The target is a DUF4827 family protein from Bacteroidales, or possibly one domain of it, with this sequence: MKKLLLLVTTAALVLGLYSCNEETYAQELKAEQKIIDAFIERQGIHVLESWPTDSVFAENEYVLLESGVYFQLVSKGSGNDTARVKDIIALRYMRYSLTEYADTTSYMQTDYPIEFQYGNYSDENACNAFHEAVSYMKRNNSEARMIVPSKQGFSSDMRPATPYGYDMKIKIKK

The starting design is a 74-residue minibinder: GHNQSPEQRERDLARIKDLQGMLQSVGKEIEAAQSIAKNSTDKKKAADAAENAELLIDLYGQLAKELSLVEAKL

Computed backbone of the complex, before any changes:
Amino acid sequence: MKKLLLLVTTAALVLGLYSCNEETYAQELKAEQKIIDAFIERQGIHVLESWPTDSVFAENEYVLLESGVYFQLVSKGSGNDTARVKDIIALRYMRYSLTEYADTTSYMQTDYPIEFQYGNYSDENACNAFHEAVSYMKRNNSEARMIVPSKQGFSSDMRPATPYGYDMKIKIKK
Amino acid sequence: GHNQSPEQRERDLARIKDLQGMLQSVGKEIEAAQSIAKNSTDKKKAADAAENAELLIDLYGQLAKELSLVEAKL
Repeated sequence: MKKLLLLVTTAALVLGLYSCNEETYAQELKAEQKIIDAFIERQGIHVLESWPTDSVFAENEYVLLESGVYFQLVSKGSGNDTARVKDIIALRYMRYSLTEYADTTSYMQTDYPIEFQYGNYSDENACNAFHEAVSYMKRNNSEARMIVPSKQGFSSDMRPATPYGYDMKIKIKK
Repeated sequence: GHNQSPEQRERDLARIKDLQGMLQSVGKEIEAAQSIAKNSTDKKKAADAAENAELLIDLYGQLAKELSLVEAKL
């Protein structure tokens, strides 16, 4: 009986997958937000309604930006000069899935950083969230963390409605 | 003048086709959701469809913006 029950359970799962193969974009977006919310709860993240005083974030504090990106300034960086449109941003980041069994991709240890032109929204090395992040990070050697919904991510993230977390560091090439 | 390598141009053209396909699919889904929101006698179903349409219109706008940016490279 255990072998028969296992077979029936397995068949039911397969049939369920076929039944759900035509999930709408709206359902994918709703599922995405549930993944984000679950990650926030699991990590003990406190979501602020507005930018904190003096740009000081506690380790578990993120602000929800109007774009839908959750953002934390980890380090203000150094110097007084700020990124300007057309500057080249040298970016090092770690991207991670928001599920319990996170899949992580790191560009922190490469020989060369990833480079993109700030304000050039056609640059293939940056999504909308990267440009937005630079506007808050501002300075050389700044560091941030983000939770990026698919609509603010790369084109490849939009179709499967996949959200990602990013830990990032930038340098500004003048 | 545009300084685009043949390889980059090929990637951009493929991306344009992909974005156009997504816009078509999302657009059809918006129309279906708006029809349900307008015509359904089931209040919950109509409200759910209206919410879905709002989410899809936002996605559509982001895709259309990206398409415009990629097309400008060519």

The site on the target has three main parts. One is a helical patch of Y25, A26, L29 and K30, preceded by the loop residue T24. Another is a loop running from Y121 to E124. The third comprises K151, S155, S156 and M158, which lie in helical structure, and the loop residue R159. The structures and effects described here all come from computational prediction and an assessment of the modelled interface, not from measurement.

The binder meets this surface with two helices. On its first helix, R11 and D18 form salt bridges with the target's E124 and R159, while M22, V26 and E29 rest against the target around M158 and Y25. On its second helix, E51, N52, L55, L56 and L59 cover the target's helical patch, D58 pairs with the target's K151, and L69 and K73 reach the Y121 loop. Each trial alters the binder and is compared with the best design so far, initially the starting design.

Trial 1, R11L/E29D, is predicted to weaken binding greatly. Both substitutions lie on the first helix. Leucine cannot keep the salt bridge from R11 to the target's E124. The binder's E29 hydrogen-bonds to the target's T24 and to the backbone of Y25 and A26, and aspartate, with the same charge but one carbon fewer, may not reach them. The variant cannot be placed reliably on the target, so its new contacts are unknown and the loss cannot be divided between the substitutions.

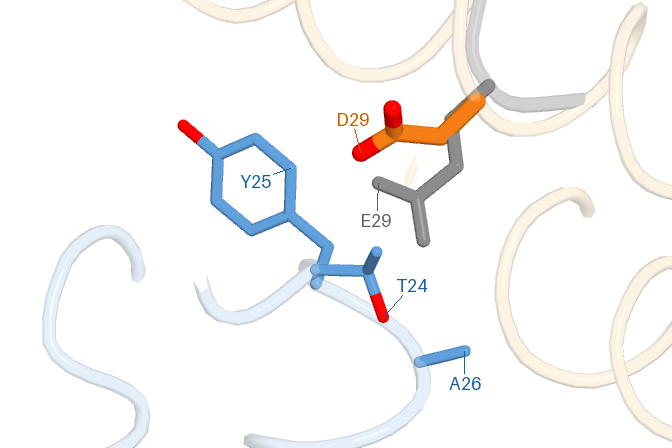
E29D near the target's T24, Y25 and A26, overlaid on the earlier design's pose, with the old side chain gray, the new one orange and target residues blue. In every panel, a dashed line is a polar contact in that particular model; the discussion ignores those that don't recur across predictions.

In trial 2, L55F/L56V/Q62M is computed to be unfavorable. On the second helix, L55 lies against the target's K30, L56 against Y25 and A26, and Q62 hydrogen-bonds to N128. Phenylalanine adds bulk, valine shortens the side chain and suits a helix less well, and methionine gives up the polar amide. Any of these could matter, and the prediction yields no dependable arrangement to distinguish them.

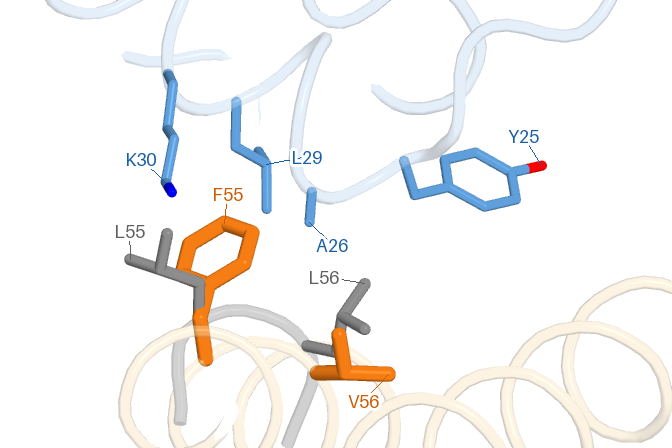
L55F and L56V overlaid on the earlier design's pose, beside the target's Y25, A26, L29 and K30.

Trial 3 makes the single substitution L19P, with a strongly unfavorable computed effect. The binder's L19 has no consistent contact with the target, yet the variant loses a well-defined binding position. Proline lacks the backbone NH needed for helical hydrogen bonding, so it probably distorts the first helix. A residue can matter by supporting the shape on which its neighbors' contacts depend.

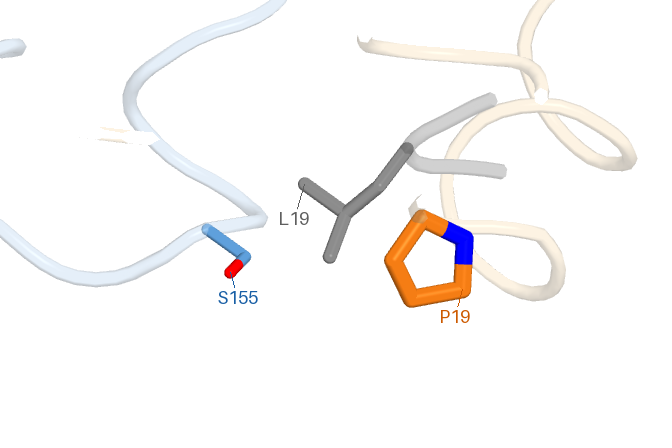
L19P overlaid on the earlier design's pose, with the target's S155.

D58Y, in trial 4, is predicted to weaken binding sharply. It removes the second helix's salt bridge to the target's K151 and puts a large, neutral ring in its place. No reliable complex emerges. Since this is the only substitution, the loss belongs to position 58, and the likely cause is the missing charge pair, perhaps compounded by crowding.

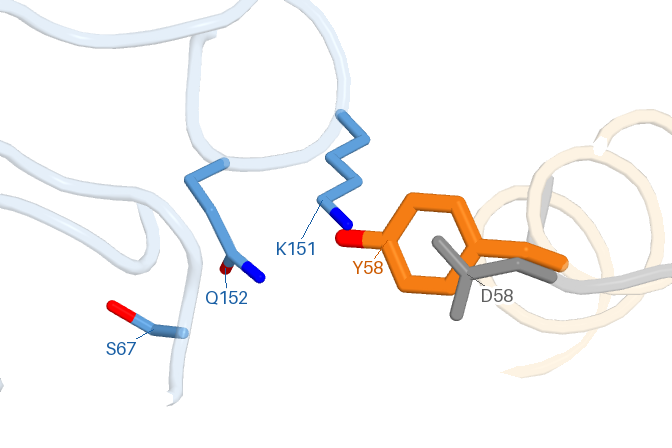
D58Y overlaid on the earlier design's pose, near the target's S67, K151 and Q152.

For trial 5, R11N/N52L is computed to be highly unfavorable. Asparagine at 11 is too short and uncharged to reproduce the salt bridge to the target's E124. On the second helix, N52 touches the target's A26 and hydrogen-bonds to K30. Leucine is similar in size but cannot make that bond. Losing polar partners at both ends of the site is a plausible explanation, though the variant's placement is too uncertain to confirm it.

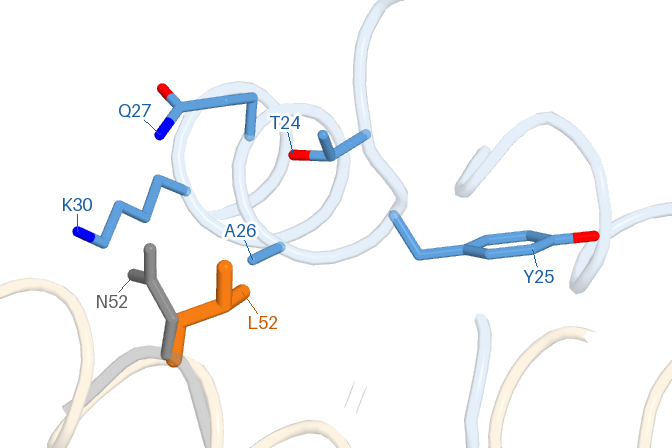
N52L overlaid on the earlier design's pose, beside the target's T24 to Q27 and K30.

Trial 6 introduces Q62I, which is predicted to strengthen binding greatly. The glutamine's hydrogen bond to the target's N128 gives way to isoleucine packing against K151. Lysine has a long hydrocarbon stem beneath its charged tip, so it can accept a nonpolar neighbor as well as an acidic partner such as the binder's D58. An exposed hydrogen bond, by contrast, competes with water and may be worth little. This exchange probably explains the gain, which comes even though the binder's L59 loses contact with the target's L29 and its E66 stops bonding to S155. Q62I is carried forward.

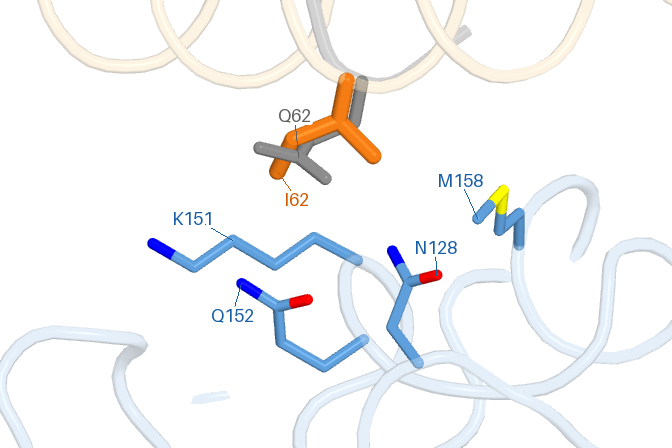
Q62I with the target's N128, K151, Q152 and M158.

In trial 7, R11E/E51Y/N52Y is predicted to weaken binding severely. The binder's R11 only grazes the target's E124 in the best design so far, but glutamate would bring like charges together. The tyrosines remove E51's salt bridge and replace N52's hydrogen-bonding amide, both directed at the target's K30, with adjacent bulky rings. The variant has no trustworthy position on the target, so repulsion, lost pairing and crowding all remain candidates.

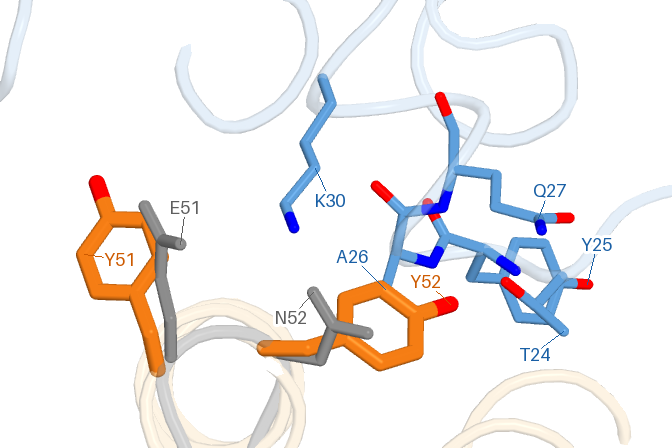
E51Y and N52Y overlaid on the earlier design's pose, near the target's T24 to Q27 and K30.

V26I/E31Q/L69F, the combination in trial 8, is computed to be favorable. Toward the end of the second helix, L69 rests on the target's Y121, and the broader phenylalanine covers both N120 and Y121. On the first helix, I26 makes less contact with the target's Y25 than valine does, while the binder's L59 regains contact with that ring. Position 31 stays out of steady contact. The wider packing at 69 is an appealing explanation, but no variant tests it alone. All three substitutions join Q62I in the best design so far.

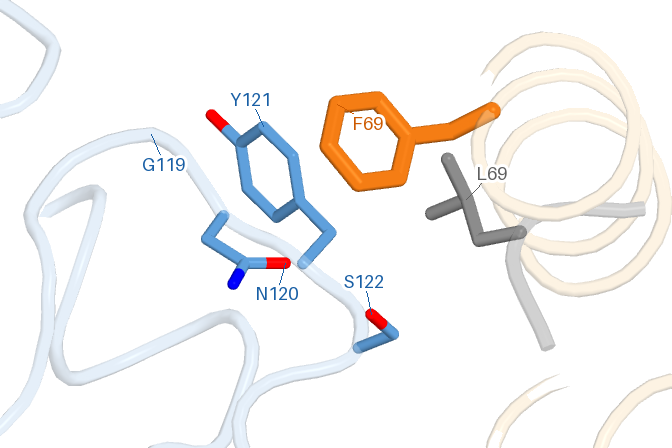
L69F beside the target's G119, N120, Y121 and S122.

Trial 9, R15W, leaves predicted binding essentially unchanged. On the first helix, R15 hydrogen-bonds to the target's S155, whereas tryptophan packs against S155 and M158. Elsewhere, the binder's L59 loses the target's Y25, K73 loses its hydrogen bond to S122, and the acidic D12 comes close to the target's acidic E124. These costs may cancel the added packing, which is a reason to inspect the whole interface after any substitution. R15 is retained.

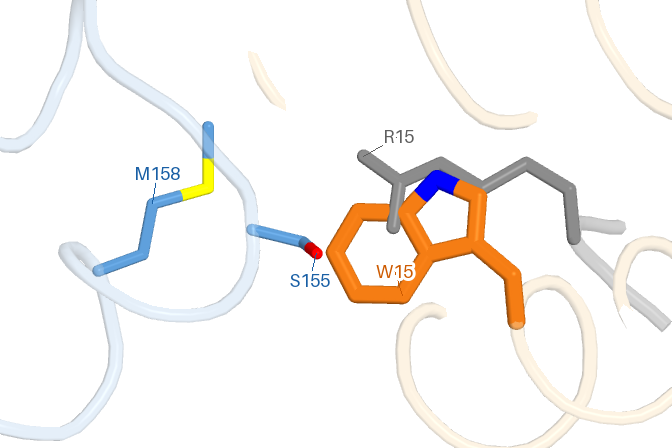
R15W with the target's S155 and M158.

In trial 10, E29D/D58L/I62L has a very unfavorable computed effect. The shorter acid at 29 again risks the hydrogen bonds to the backbone of the target's Y25 and A26. At the target's K151, D58L removes the salt bridge and I62L reshapes the nonpolar contact. The prediction cannot settle on a complex. The result agrees with trial 4 on the value of D58, but says little about whether leucine alone would serve at 62.

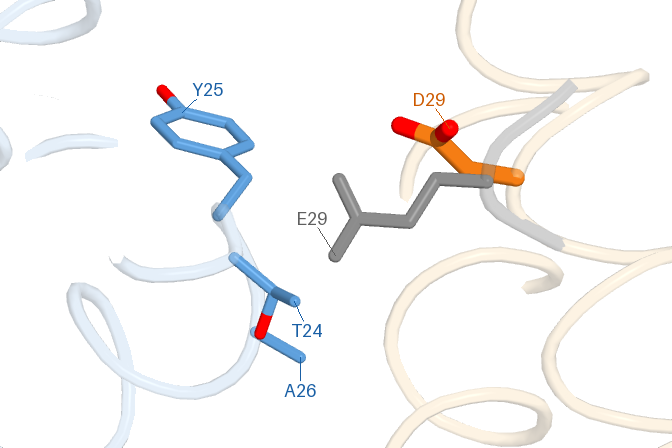
E29D overlaid on the earlier design's pose, next to the target's T24, Y25 and A26.

Trial 11 pairs E29F/E51M and is predicted to weaken binding by a wide margin. Both glutamates become nonpolar. Phenylalanine cannot accept hydrogen bonds from the target's backbone at Y25 and A26, where the first turn of a helix typically leaves NH groups available. Methionine could lie along the target's K30 but cannot pair with its charge. With no credible placement for the variant, the inference is only that this end of the site needs some polar partners.

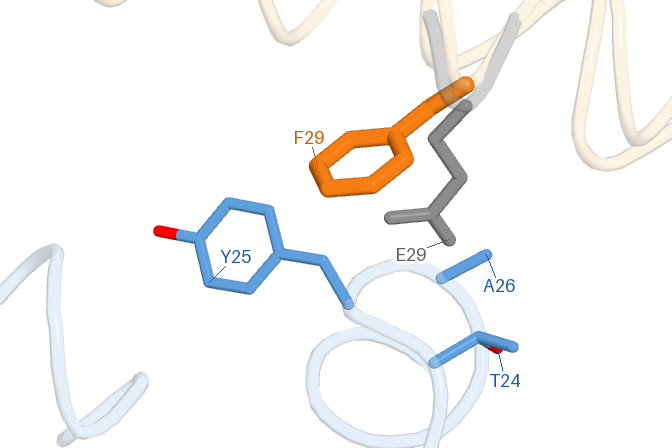
E29F overlaid on the earlier design's pose, with the target's T24, Y25 and A26.

R11L on its own, in trial 12, is computed to be unfavorable. In the best design so far, R11 forms a salt bridge with the target's E124, and leucine makes only glancing contact there. This isolates a cost at position 11, most likely the lost charge pair. The decline is smaller than in trial 1, hinting that E29D adds harm there, although the two trials start from different designs.

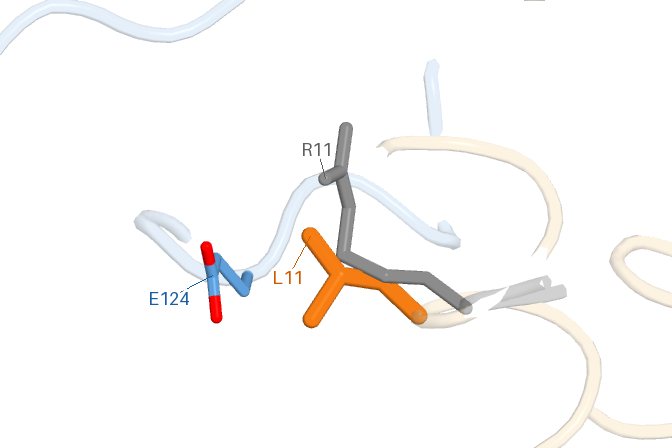
R11L and the target's E124.

Trial 13 tests E51Q/L56F/I62F, which is predicted to weaken binding substantially. Glutamine keeps the shape of the binder's E51 but loses the charge that pairs with the target's K30. Rigid rings replace L56, against the target's Y25 and A26, and I62, against K151. They may be too large for these spaces, but the variant has no reliable modelled position and no single cause can be assigned.

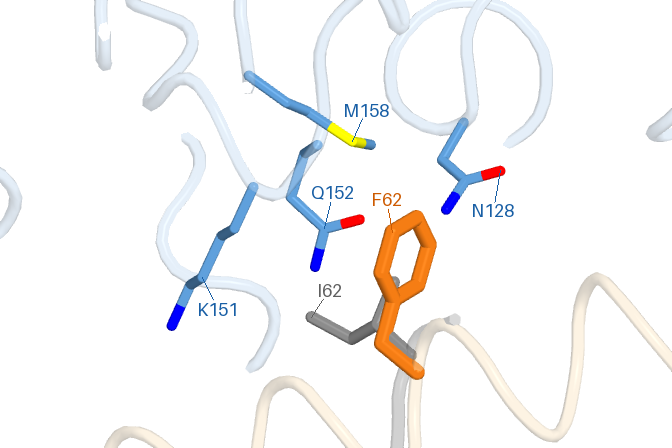
I62F overlaid on the earlier design's pose, among the target's N128, K151, Q152 and M158.

With N52W/K73S in trial 14, the computed effect is strongly unfavorable. Tryptophan is far larger than the asparagine that sits by the target's A26 and bonds to K30. Serine is probably too short to keep the hydrogen bonds from the binder's K73 to the target's N120 and S122. Both ends of the second helix are altered, and the placement again becomes uncertain. Every replacement of N52 has accompanied a large loss, though always alongside other substitutions.

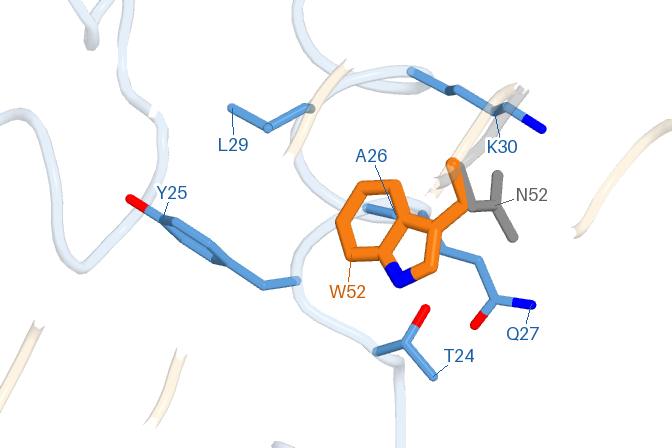
N52W overlaid on the earlier design's pose, near the target's T24 to Q27, L29 and K30.

Trial 15, G27A/L55A, is predicted to strengthen binding. The binder shifts on the target: where L55 lies against K30, the smaller alanine contacts Y25 and A26. The binder's R15 leaves the target's S155 to pack against E124 and bond to the backbone of S122, while D12 moves near the like charge of E124. The binder's E29 loses its packing on the target's T24 and its bond to the backbone of Y25. Removing bulk at 55 may let the second helix settle more snugly. Position 27 makes no regular target contact, but alanine favors a helix more than glycine does and could steady the first one. The two contributions cannot be separated, and both substitutions are kept.

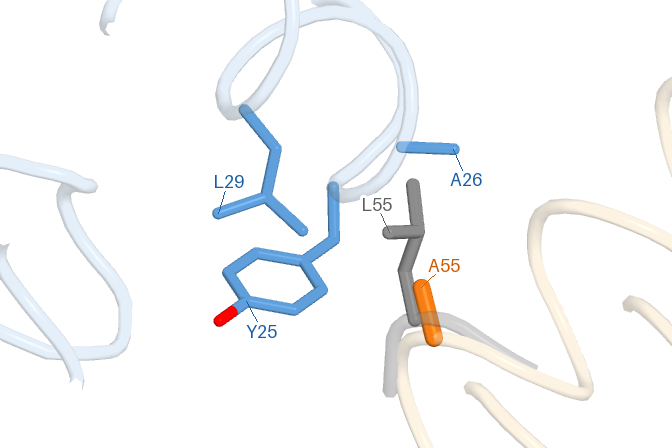
L55A with the target's Y25, A26 and L29, the old binder overlaid on the new pose.

The best design overall carries V26I/G27A/E31Q/L55A/Q62I/L69F. Its interface is predicted with confidence, and its computed binding is much stronger than that of the starting design. Its sequence is: GHNQSPEQRERDLARIKDLQGMLQSIAKEIQAAQSIAKNSTDKKKAADAAENAEALIDLYGILAKELSFVEAKL

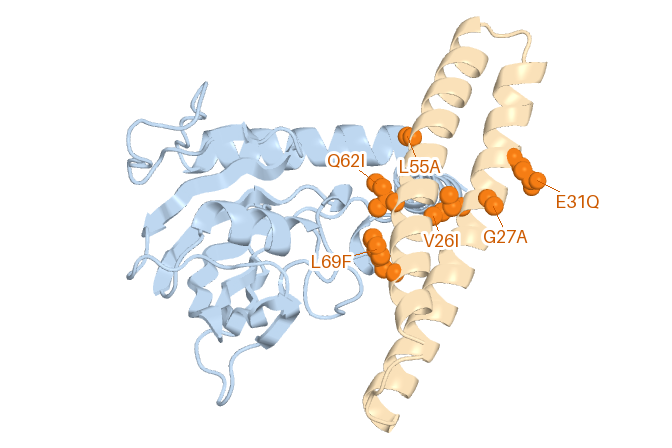
The final complex, with the target pale blue, the binder pale orange and the side chains that differ from the start as orange spheres.

The predictions for this target favor a binder whose second helix supplies a nonpolar face, supported by charge pairs. Binder positions A55, L56 and L59 gather on the target's Y25, and L59, I62 and L63 on M158, with I62 also lying against K151. F69 and K73 rest on the Y121 and S122 loop. Isoleucine at 62 has the clearest support, while a small side chain at 55 and an aromatic one at 69 are favored only as parts of combinations.

Around this face, the predictions favor an acid at 58 for the target's K151 and arginine at 11 for E124, both backed by single substitutions. Less direct evidence supports keeping the binder's E51 for the target's K30, E29, which now pairs with R159, and the compact, polar N52, which now bonds to the backbone of Y25 and A26. They argue against proline within the first helix, against removing these charges and, more tentatively, against large rings at binder positions 29, 51, 52, 55, 56, 58 and 62.